The target is a cupin type-2 domain-containing protein: MSSNHSAAPAARGQSQSIDLIGKISQIDGHWQPRVVAEMNDYQFKVVKVEGDFMWHRHTETDETFIVLEGELHIDVRGGPSGDGTIVLRAGQMGVVPKGVEHRPRASGEVKMLLIEPRGVVNTGDGPSSERTVENDQWI

The starting antibody Fv, numbered sequentially along its heavy chain (HC) and light chain (LC), is: VH: QVQLVQSGAEVKKPGASVKVSCKASGYTSKALYFEWVRQAPRQGLEWMGEIFYYEPLQRLNQKFKDRVTMTRDTSTSTVYMELSSLRSEDTAVYYCARYDSVTKESYWGQGTLVTVSS VL: DIVMTQTPLSLSVTPGQPASISCRSSQSLVLSNGISYLYWYLHKPGQPPQLLIYEASNRASGVPDRFSGSGSGTDFTLKISRVEAEDVGVYYCMQDLFEPYTFGGGTKVEIK

Co-folded model of the target and the binder:
Amino acid sequence: MSSNHSAAPAARGQSQSIDLIGKISQIDGHWQPRVVAEMNDYQFKVVKVEGDFMWHRHTETDETFIVLEGELHIDVRGGPSGDGTIVLRAGQMGVVPKGVEHRPRASGEVKMLLIEPRGVVNTGDGPSSERTVENDQWI
Amino acid sequence: QVQLVQSGAEVKKPGASVKVSCKASGYTSKALYFEWVRQAPRQGLEWMGEIFYYEPLQRLNQKFKDRVTMTRDTSTSTVYMELSSLRSEDTAVYYCARYDSVTKESYWGQGTLVTVSS
Amino acid sequence: DIVMTQTPLSLSVTPGQPASISCRSSQSLVLSNGISYLYWYLHKPGQPPQLLIYEASNRASGVPDRFSGSGSGTDFTLKISRVEAEDVGVYYCMQDLFEPYTFGGGTKVEIK
């Protein structure tokens, strides 16, 4: 007696919980985003930062900032609402729309989660192709 | 102790290029960007642009965008500013500088005199 | 470009007396976080520029408390409560909110 047995697809277990702060603790250095999850074509990246980043924009994509620890200031200029600063503390989030110039600033260490599409490239005055480091470093 | 040490004085003819280096030492890494500022004789300070050390990002004063190139070499902790198609009005002292937004300290190189004369 | 207008162009000060330098920007330098992106530098003879005041009113590390900055919107002031011989040089205001970043024309301070 042979059973017409197709193994049930291995049950996709519920994803393991992801300890965002624990993942950040494994990152060696500031300004080194690491992918911890994907949803559709979006990446969830954790990072720790300190100091100021330069003015830049993402021409084709929005970027979401979610602060886990510390206080982040995101200066914004030339947006539809004019100039301003988004101030984010732990438990707060902000979205910078595509094309909007912004400058993240951190006077102390900030641990945060970024959400943006796969393949995002920062744009300044230099050639966009100078970025050779792959944006998809997992942790 | 953080120090910015620039390359030595240069004499150039009109139409030539100059590349000024700025080596950072004593630095304990944080988010870094470097500014380039110049001062012509008997004139004030003029911002030329800035370059981020850890990513290939720069912002240039549009006055110079066609003639200035800023680069970095992370293996030697050095940033560079190259100004091409030199004119007599480019005679100036060129400074590299950085501002540490955590410590609220500003560091400047000693300056590099570039003289453009025929 | 943001124009930064400094007055006076020069000051001659008796040692121990106060000095005041004005800087006016052609646009507001304050954002909604309350931070003014206005800086004061001192360029002493034979030295590179040094930062005195960041974000309009905060003294940089190592700067004596006789230096103070104030102001809002478009009008900013640097005060030296008691000028000393080491304070001689050219003072510049600078903004880093709008590109290109711009400096004021400078105010020369000297001892008489």
């Amino acid at each position: 007696m042979s059973s017409n047995h197709s193994a049930a697809p291995a049950a996709r277990g519920q994803s393991q919980s992801i300890d965002l702060i624990g993942k950040i603790s494994q990152i060696d250095g500031h300004w080194q985003p690491r992918v911890v999850a994907e949803m559709n074509d979006y990446q969830f990246k954790v990072v720790k930062v300190e100091g100021d980043f330069m003015w830049h924009r993402h021409t084709e994509t929005d970027e979401t900032f979610i602060v886990l620890e510390g206080e982040l200031h995101i200066d914004v200029r030339g947006g539809p609402s004019g100039d301003g600063t988004i101030v984010l503390r732990a438990g707060q989030m902000g979205v910078v729309p595509k094309g909007v110039e912004h400058r993240p600033r951190a006077s102390g260490e900030v641990k945060m989660l970024l959400i943006e599409p796969r393949g995002v490239v920062n744009t300044g005055d230099g050639p966009s192709s100078e970025r050779t480091v792959e944006n998809d470093q997992w942790i | 102790q953080v120090q910015l040490v620039q390359s030595g004085a240069e004499v150039k003819k009109p139409g030539a290029s100059v590349k000024v280096s700025c080596k950072a030492s004593g630095y304990t890494s944080k988010a870094l960007y470097f500014e380039w500022v110049r001062q012509a004789p008997r004139q004030g300070l003029e911002w030329m642009g800035e370059i981020f050390y850890y990513e290939p990002l720069q912002r240039l004063n549009q006055k110079f965008k066609d003639r200035v190139t800023m680069t970095r070499d992370t293996s030697t902790s050095t940033v560079y500013m190259e100004l091409s198609s030199l004119r007599s009005e480019d005679t100036a002292v060129y400074y590299c500088a950085r501002y540490d937004s955590v410590t609220k300290e500003s560091y400047w190189g000693q300056g590099t005199l570039v003289t453009v004369s025929s | 470009d943001i124009v930064m207008t400094q007055t006076p162009l020069s000051l001659s000060v008796t040692p121990g007396q106060p000095a005041s330098i004005s800087c006016r920007s052609s646009q507001s330098l304050v954002l909604s976080n309350g931070i003014s992106y206005l800086y004061w530098y001192l360029h002493k003879p034979g030295q590179p520029p040094q930062l005195l005041i960041y974000e309009a009113s905060n003294r940089a590390s190592g700067v004596p408390d006789r230096f103070s900055g104030s102001g809002s919107g478009t009008d900013f002031t640097l005060k030296i409560s008691r000028v000393e011989a080491e304070d001689v040089g050219v003072y510049y205001c600078m903004q880093d909110l709008f590109e290109p970043y711009t400096f004021g024309g400078g105010t020369k301070v000297e001892i008489k």

All structures and outcomes here are computed predictions, not measurements.

Problem 1. HC S101 hydrogen-bonds to target D52, and LC D96 forms a salt bridge with target R103. With S to R at HC position 101 and D to T at LC position 96, is predicted binding tighter or weaker?

Solution. Far weaker, with no reliable docking, so the starting design remains the parent sequence. Arginine's bulk or the removed acid could be responsible.

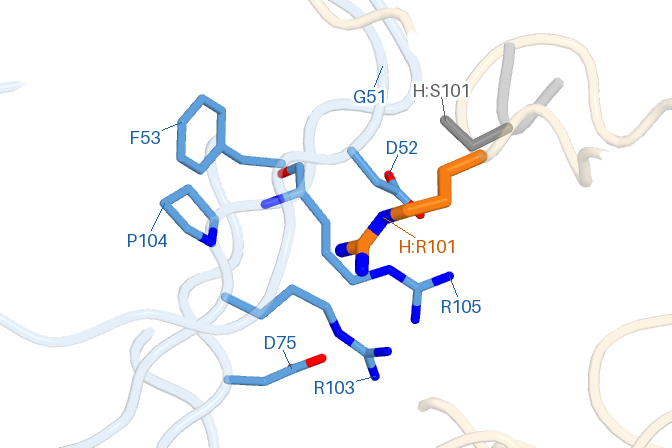
HC S to R at position 101, overlaid on the parent's pose near target D52 and R103 (old side chain gray, new orange, target blue). Throughout, dashed lines are the polar contacts of just the one model drawn; a bond that most other predictions lack is treated as absent in the text.

Problem 2. Does modelled binding fall with just S to D at HC position 101, the serine bonded to target D52?

Solution. Yes, sharply, and the complex becomes uncertain. The two aspartates may repel; both rounds suggest a site suited to something small and neutral.

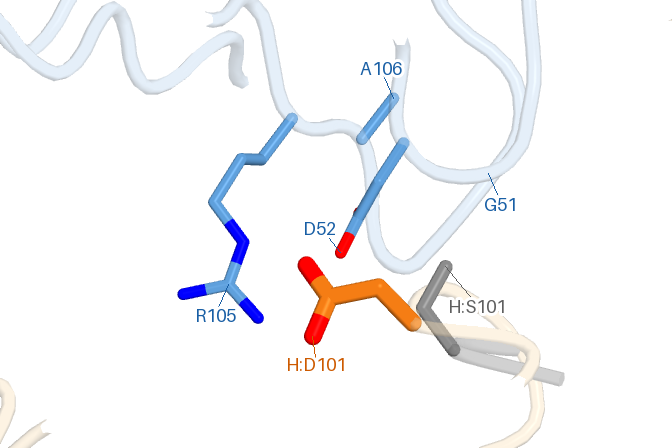
HC S to D at position 101, overlaid on the parent's pose near target D52.

Problem 3. HC Q58 pairs backbones with target D125, while LC Y37 hydrogen-bonds to target D75 and R105. How do Q to E at HC position 58 and Y to W at LC position 37 change predicted affinity?

Solution. They lower it, leaving no dependable pose. Glutamate may repel target D125, or tryptophan may be too large.

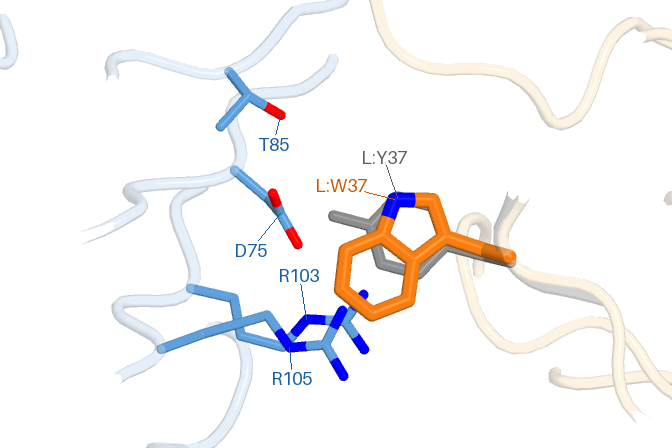
LC Y to W at position 37, overlaid on the parent's pose near target D75 and R105.

Problem 4. HC K30 touches target H30 and forms a salt bridge with target E50; HC Y99 and T103, in CDR-H3, make no steady target contact. Would I regret ordering the HC mutations K to Y at position 30, Y to R at 99 and T to D at 103?

Solution. No, predicted binding improves, and this becomes the parent sequence. HC Y30 rests against both of lysine's partners without the salt bridge, while HC R99 and D103 still lack steady contacts. HC L57 gains packing on target M54, and LC Y101 on target W55. Better packing may help, but no single mutation can be credited.

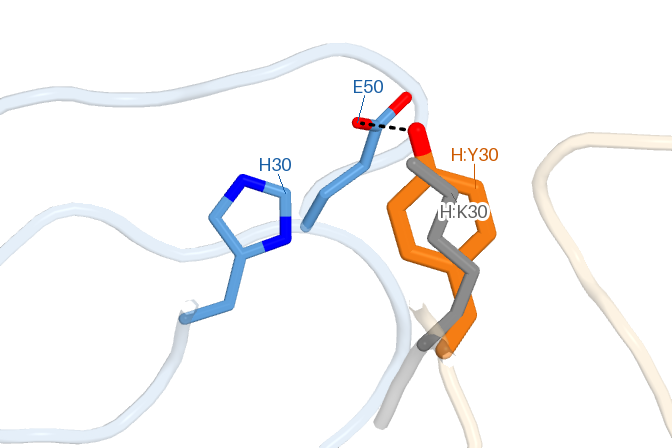
HC K to Y at position 30, with target H30 and E50.

Problem 5. HC Y30 lies against target H30 and E50, and HC Y54 grazes target H30, W31 and Q32. With Y to F at HC position 30 and Y to M at HC position 54, should we expect tighter or weaker binding?

Solution. Much weaker binding is predicted. HC F30 keeps its contacts, HC M54 brushes only target Q32, and HC L60 loses packing on target D125. These small shifts hardly explain the drop.

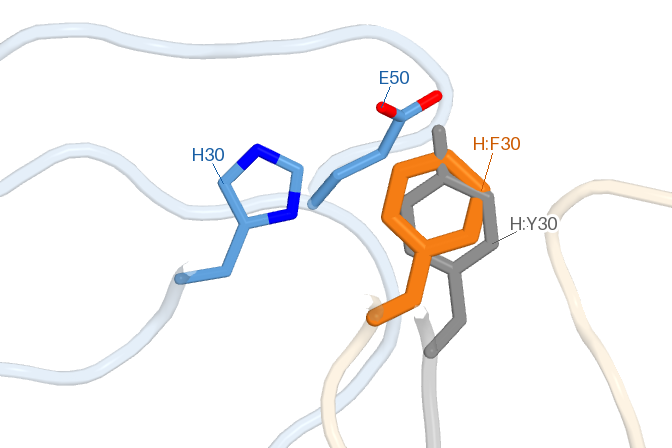
HC Y to F at position 30, with target H30 and E50.

Problem 6. HC L32 touches target W31 and D52, HC Q58 bonds to target D125, and LC Y37 to target D75 and R105. Does predicted binding fall after L to I at HC position 32, Q to N at HC position 58 and Y to L at LC position 37?

Solution. Yes, steeply, and placement is unreliable. Altered branching, a shorter amide or the missing ring could each disturb the fit.

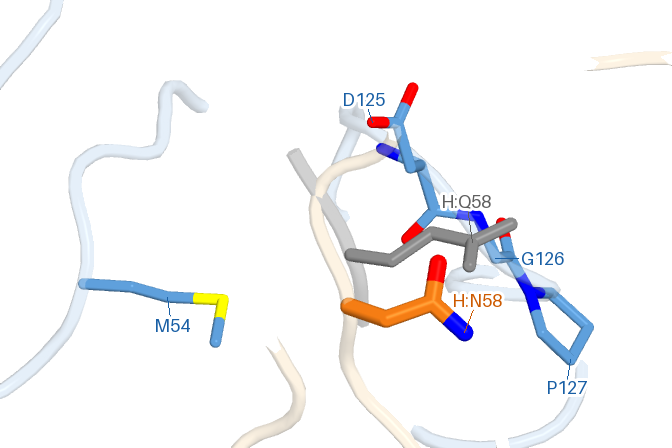
HC Q to N at position 58, with target D125 and G126.

Problem 7. LC L31 sits against target D75 and G84. How does modelled affinity respond to L to F at LC position 31, combined with L to F at HC position 32 and Y to K at LC position 37?

Solution. It drops greatly, without a convincing pose. The rings may crowd the interface, and lysine may repel target R105.

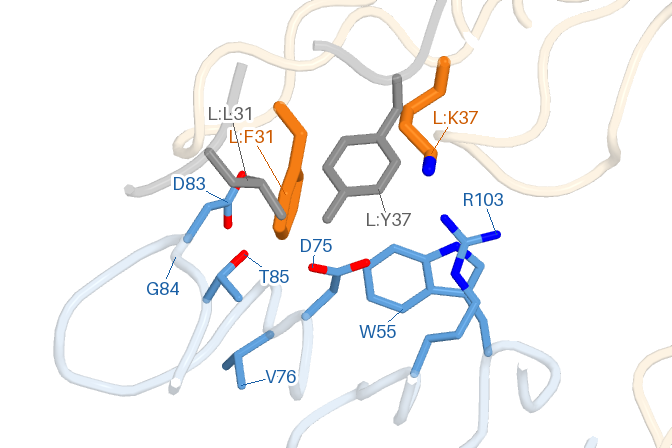
LC L to F at position 31 and Y to K at 37, with target D75, G84 and R103.

Problem 8. HC E50 touches target M54, and LC S32 hydrogen-bonds to the backbone of target T85. Would I regret E to D at HC position 50 with S to N at LC position 32?

Solution. Probably; predicted binding is far worse and docking uncertain. Both mutations are conservative, so side-chain length may matter at either site.

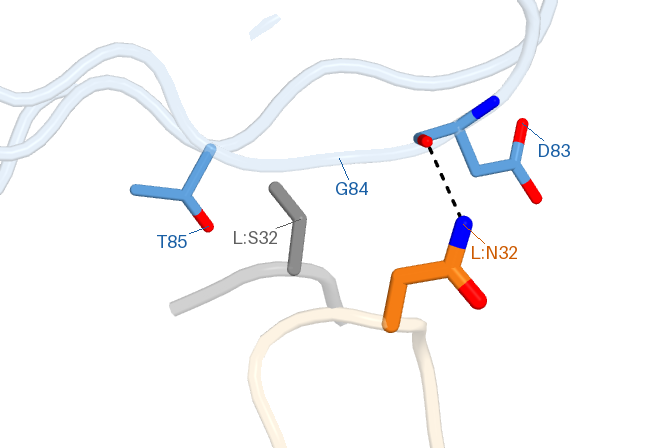
LC S to N at position 32, with target G84 and T85.

Problem 9. This round revisits the contacts with target W31, T85 and R105. Is binding predicted to be tighter or weaker with L to H at HC position 32, S to T at LC position 32 and Y to H at LC position 37?

Solution. Far weaker, with no trustworthy pose. Polar histidines may pack poorly here, though the three effects cannot be separated.

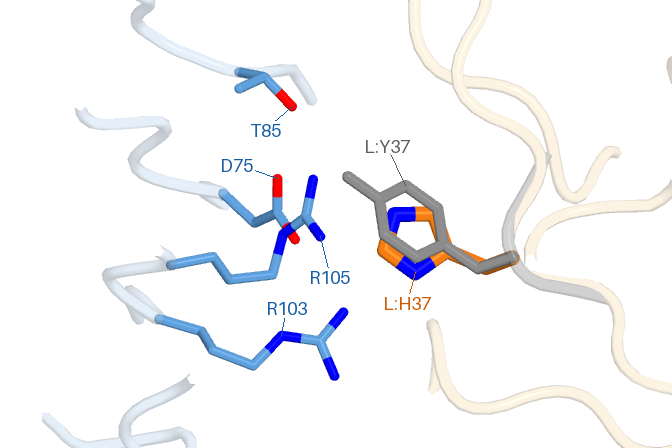
LC Y to H at position 37, overlaid on the parent's pose near target D75 and R105.

Problem 10. In CDR-L1, LC N33 hydrogen-bonds to target H73 and touches target T85, while LC Y37 bonds to target D75 and R105. Does computed binding fall after N to D at position 33 and Y to F at 37?

Solution. No, it rises, and both mutations join the parent sequence. LC D33 keeps those contacts and forms a salt bridge with target R105, while LC E55 loses its own. LC F37 gives up the hydrogen bonds but packs against target D75, R103 and R105. The new bridge and packing plausibly outweigh placing an acid near target D75.

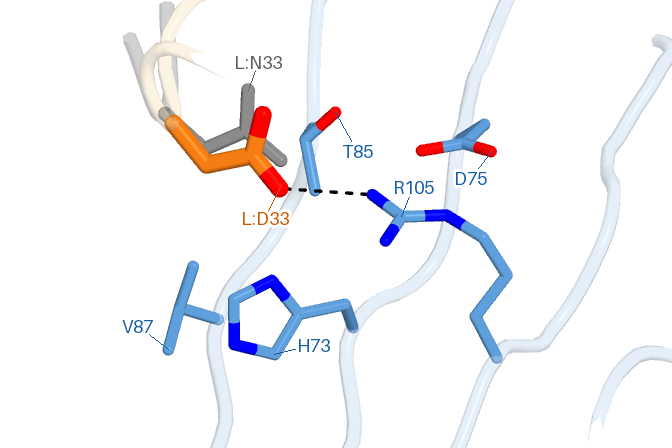
LC N to D at position 33, with target H73, D75 and R105.

Problem 11. In CDR-L3, LC E99 forms a salt bridge with target R77 but lies near the like-charged target D125. How does E to P at position 99 change predicted affinity?

Solution. It raises it, and proline is carried forward. LC P99 packs against target W55. New backbone-mediated hydrogen bonds link HC R59 to target W55, and LC L97 to target W55 and R103. Proline may relieve repulsion and favorably shape the loop.

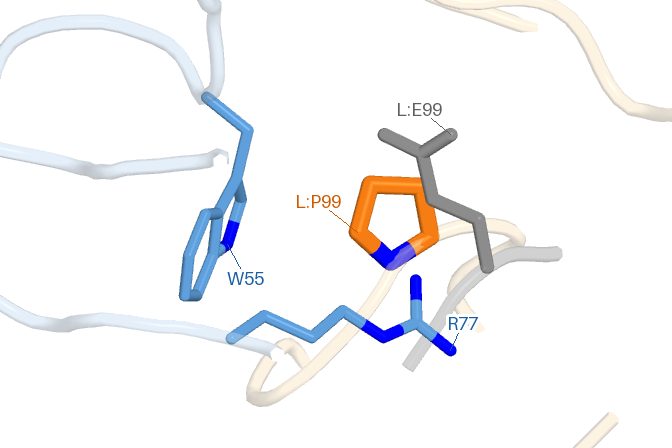
LC E to P at position 99, with target W55 and R77.

Problem 12. LC F98 nestles against target W55, R77 and D83. Would I regret F to Y at position 98?

Solution. Probably; modelled binding worsens. LC Y98 still touches target W55 and R77 and now hydrogen-bonds to target D83. That bond may not repay the cost of stripping water from the hydroxyl.

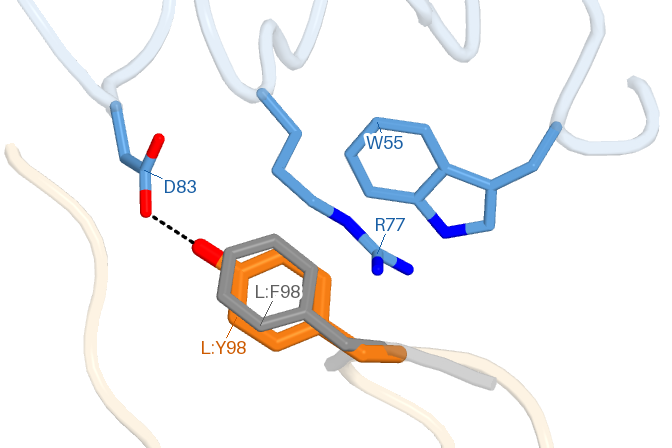
LC F to Y at position 98, with target W55, R77 and D83.

Problem 13. LC F37 lies against target R103 and R105. With F to Q at position 37, is expected binding tighter or weaker?

Solution. Weaker. LC Q37 only grazes target R103, and HC contacts rearrange, with gains at target T123 and D125 and losses at M54 and N122. The arginines seem to prefer a flat ring.

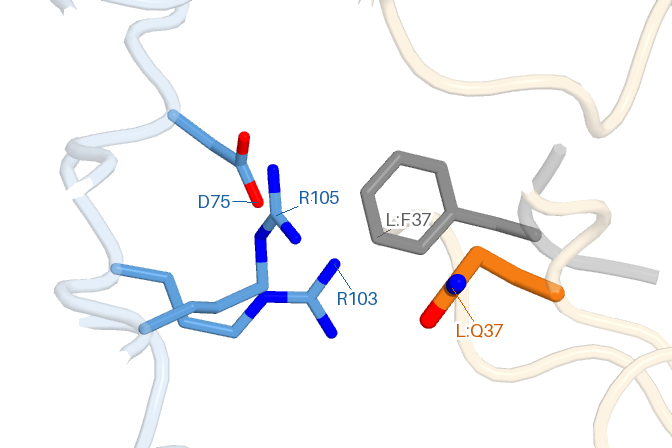
LC F to Q at position 37, with target R103 and R105.

Problem 14. HC I51 brushes target M54, and LC F98 contacts target W55, R77 and D83. Does predicted binding fall after I to P at HC position 51 and F to Y at LC position 98?

Solution. Yes, greatly, and no clear pose emerges. Tyrosine alone costs less, so proline probably adds harm, perhaps by distorting CDR-H2.

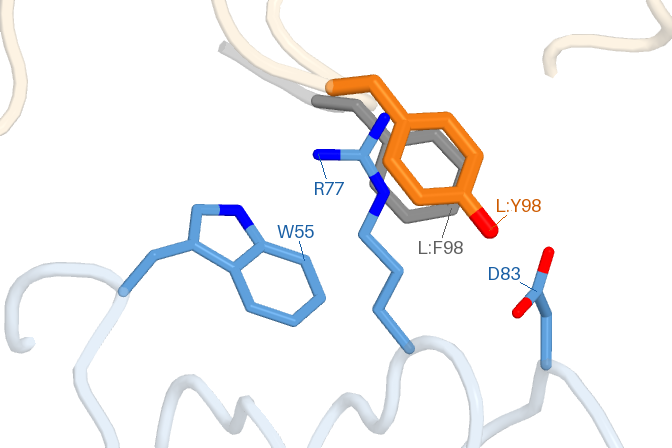
LC F to Y at position 98, overlaid on the parent's pose near target W55, R77 and D83.

The best design comes from round 11 and carries HC Y30, R99 and D103 with LC D33, F37 and P99. It is predicted to bind far better than the start, with moderate confidence in its interface: VH: QVQLVQSGAEVKKPGASVKVSCKASGYTSYALYFEWVRQAPRQGLEWMGEIFYYEPLQRLNQKFKDRVTMTRDTSTSTVYMELSSLRSEDTAVYYCARRDSVDKESYWGQGTLVTVSS VL: DIVMTQTPLSLSVTPGQPASISCRSSQSLVLSDGISFLYWYLHKPGQPPQLLIYEASNRASGVPDRFSGSGSGTDFTLKISRVEAEDVGVYYCMQDLFPPYTFGGGTKVEIK

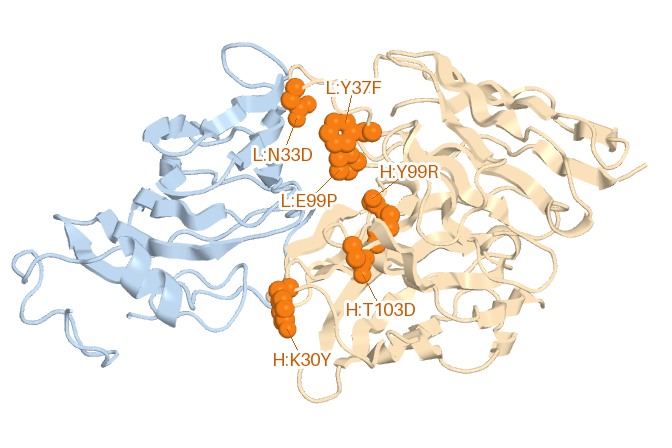
The final complex, with the target pale blue, the binder pale orange and mutated side chains as orange spheres.

The predictions favor nonpolar packing on target F53, M54 and W55, supplied by HC F52 and L57 and LC F98 and P99. Around target R103 and R105, they favor phenylalanine at LC 37 together with aspartate at LC 33. HC R59 supplies a positive charge for target E101 and D125, and the backbones of HC Q58 and L60 also hold D125. Small, neutral serine suits HC 101, while tyrosine at HC 30 is supported only alongside its companion mutations.

They disfavor an acid at HC 101, glutamine at LC 37 and an added hydroxyl at LC 98. Mutations at HC 32, 50, 51, 54 and 58 and LC 31, 32 and 96 fare poorly but appear only in combinations, so those warnings are less certain.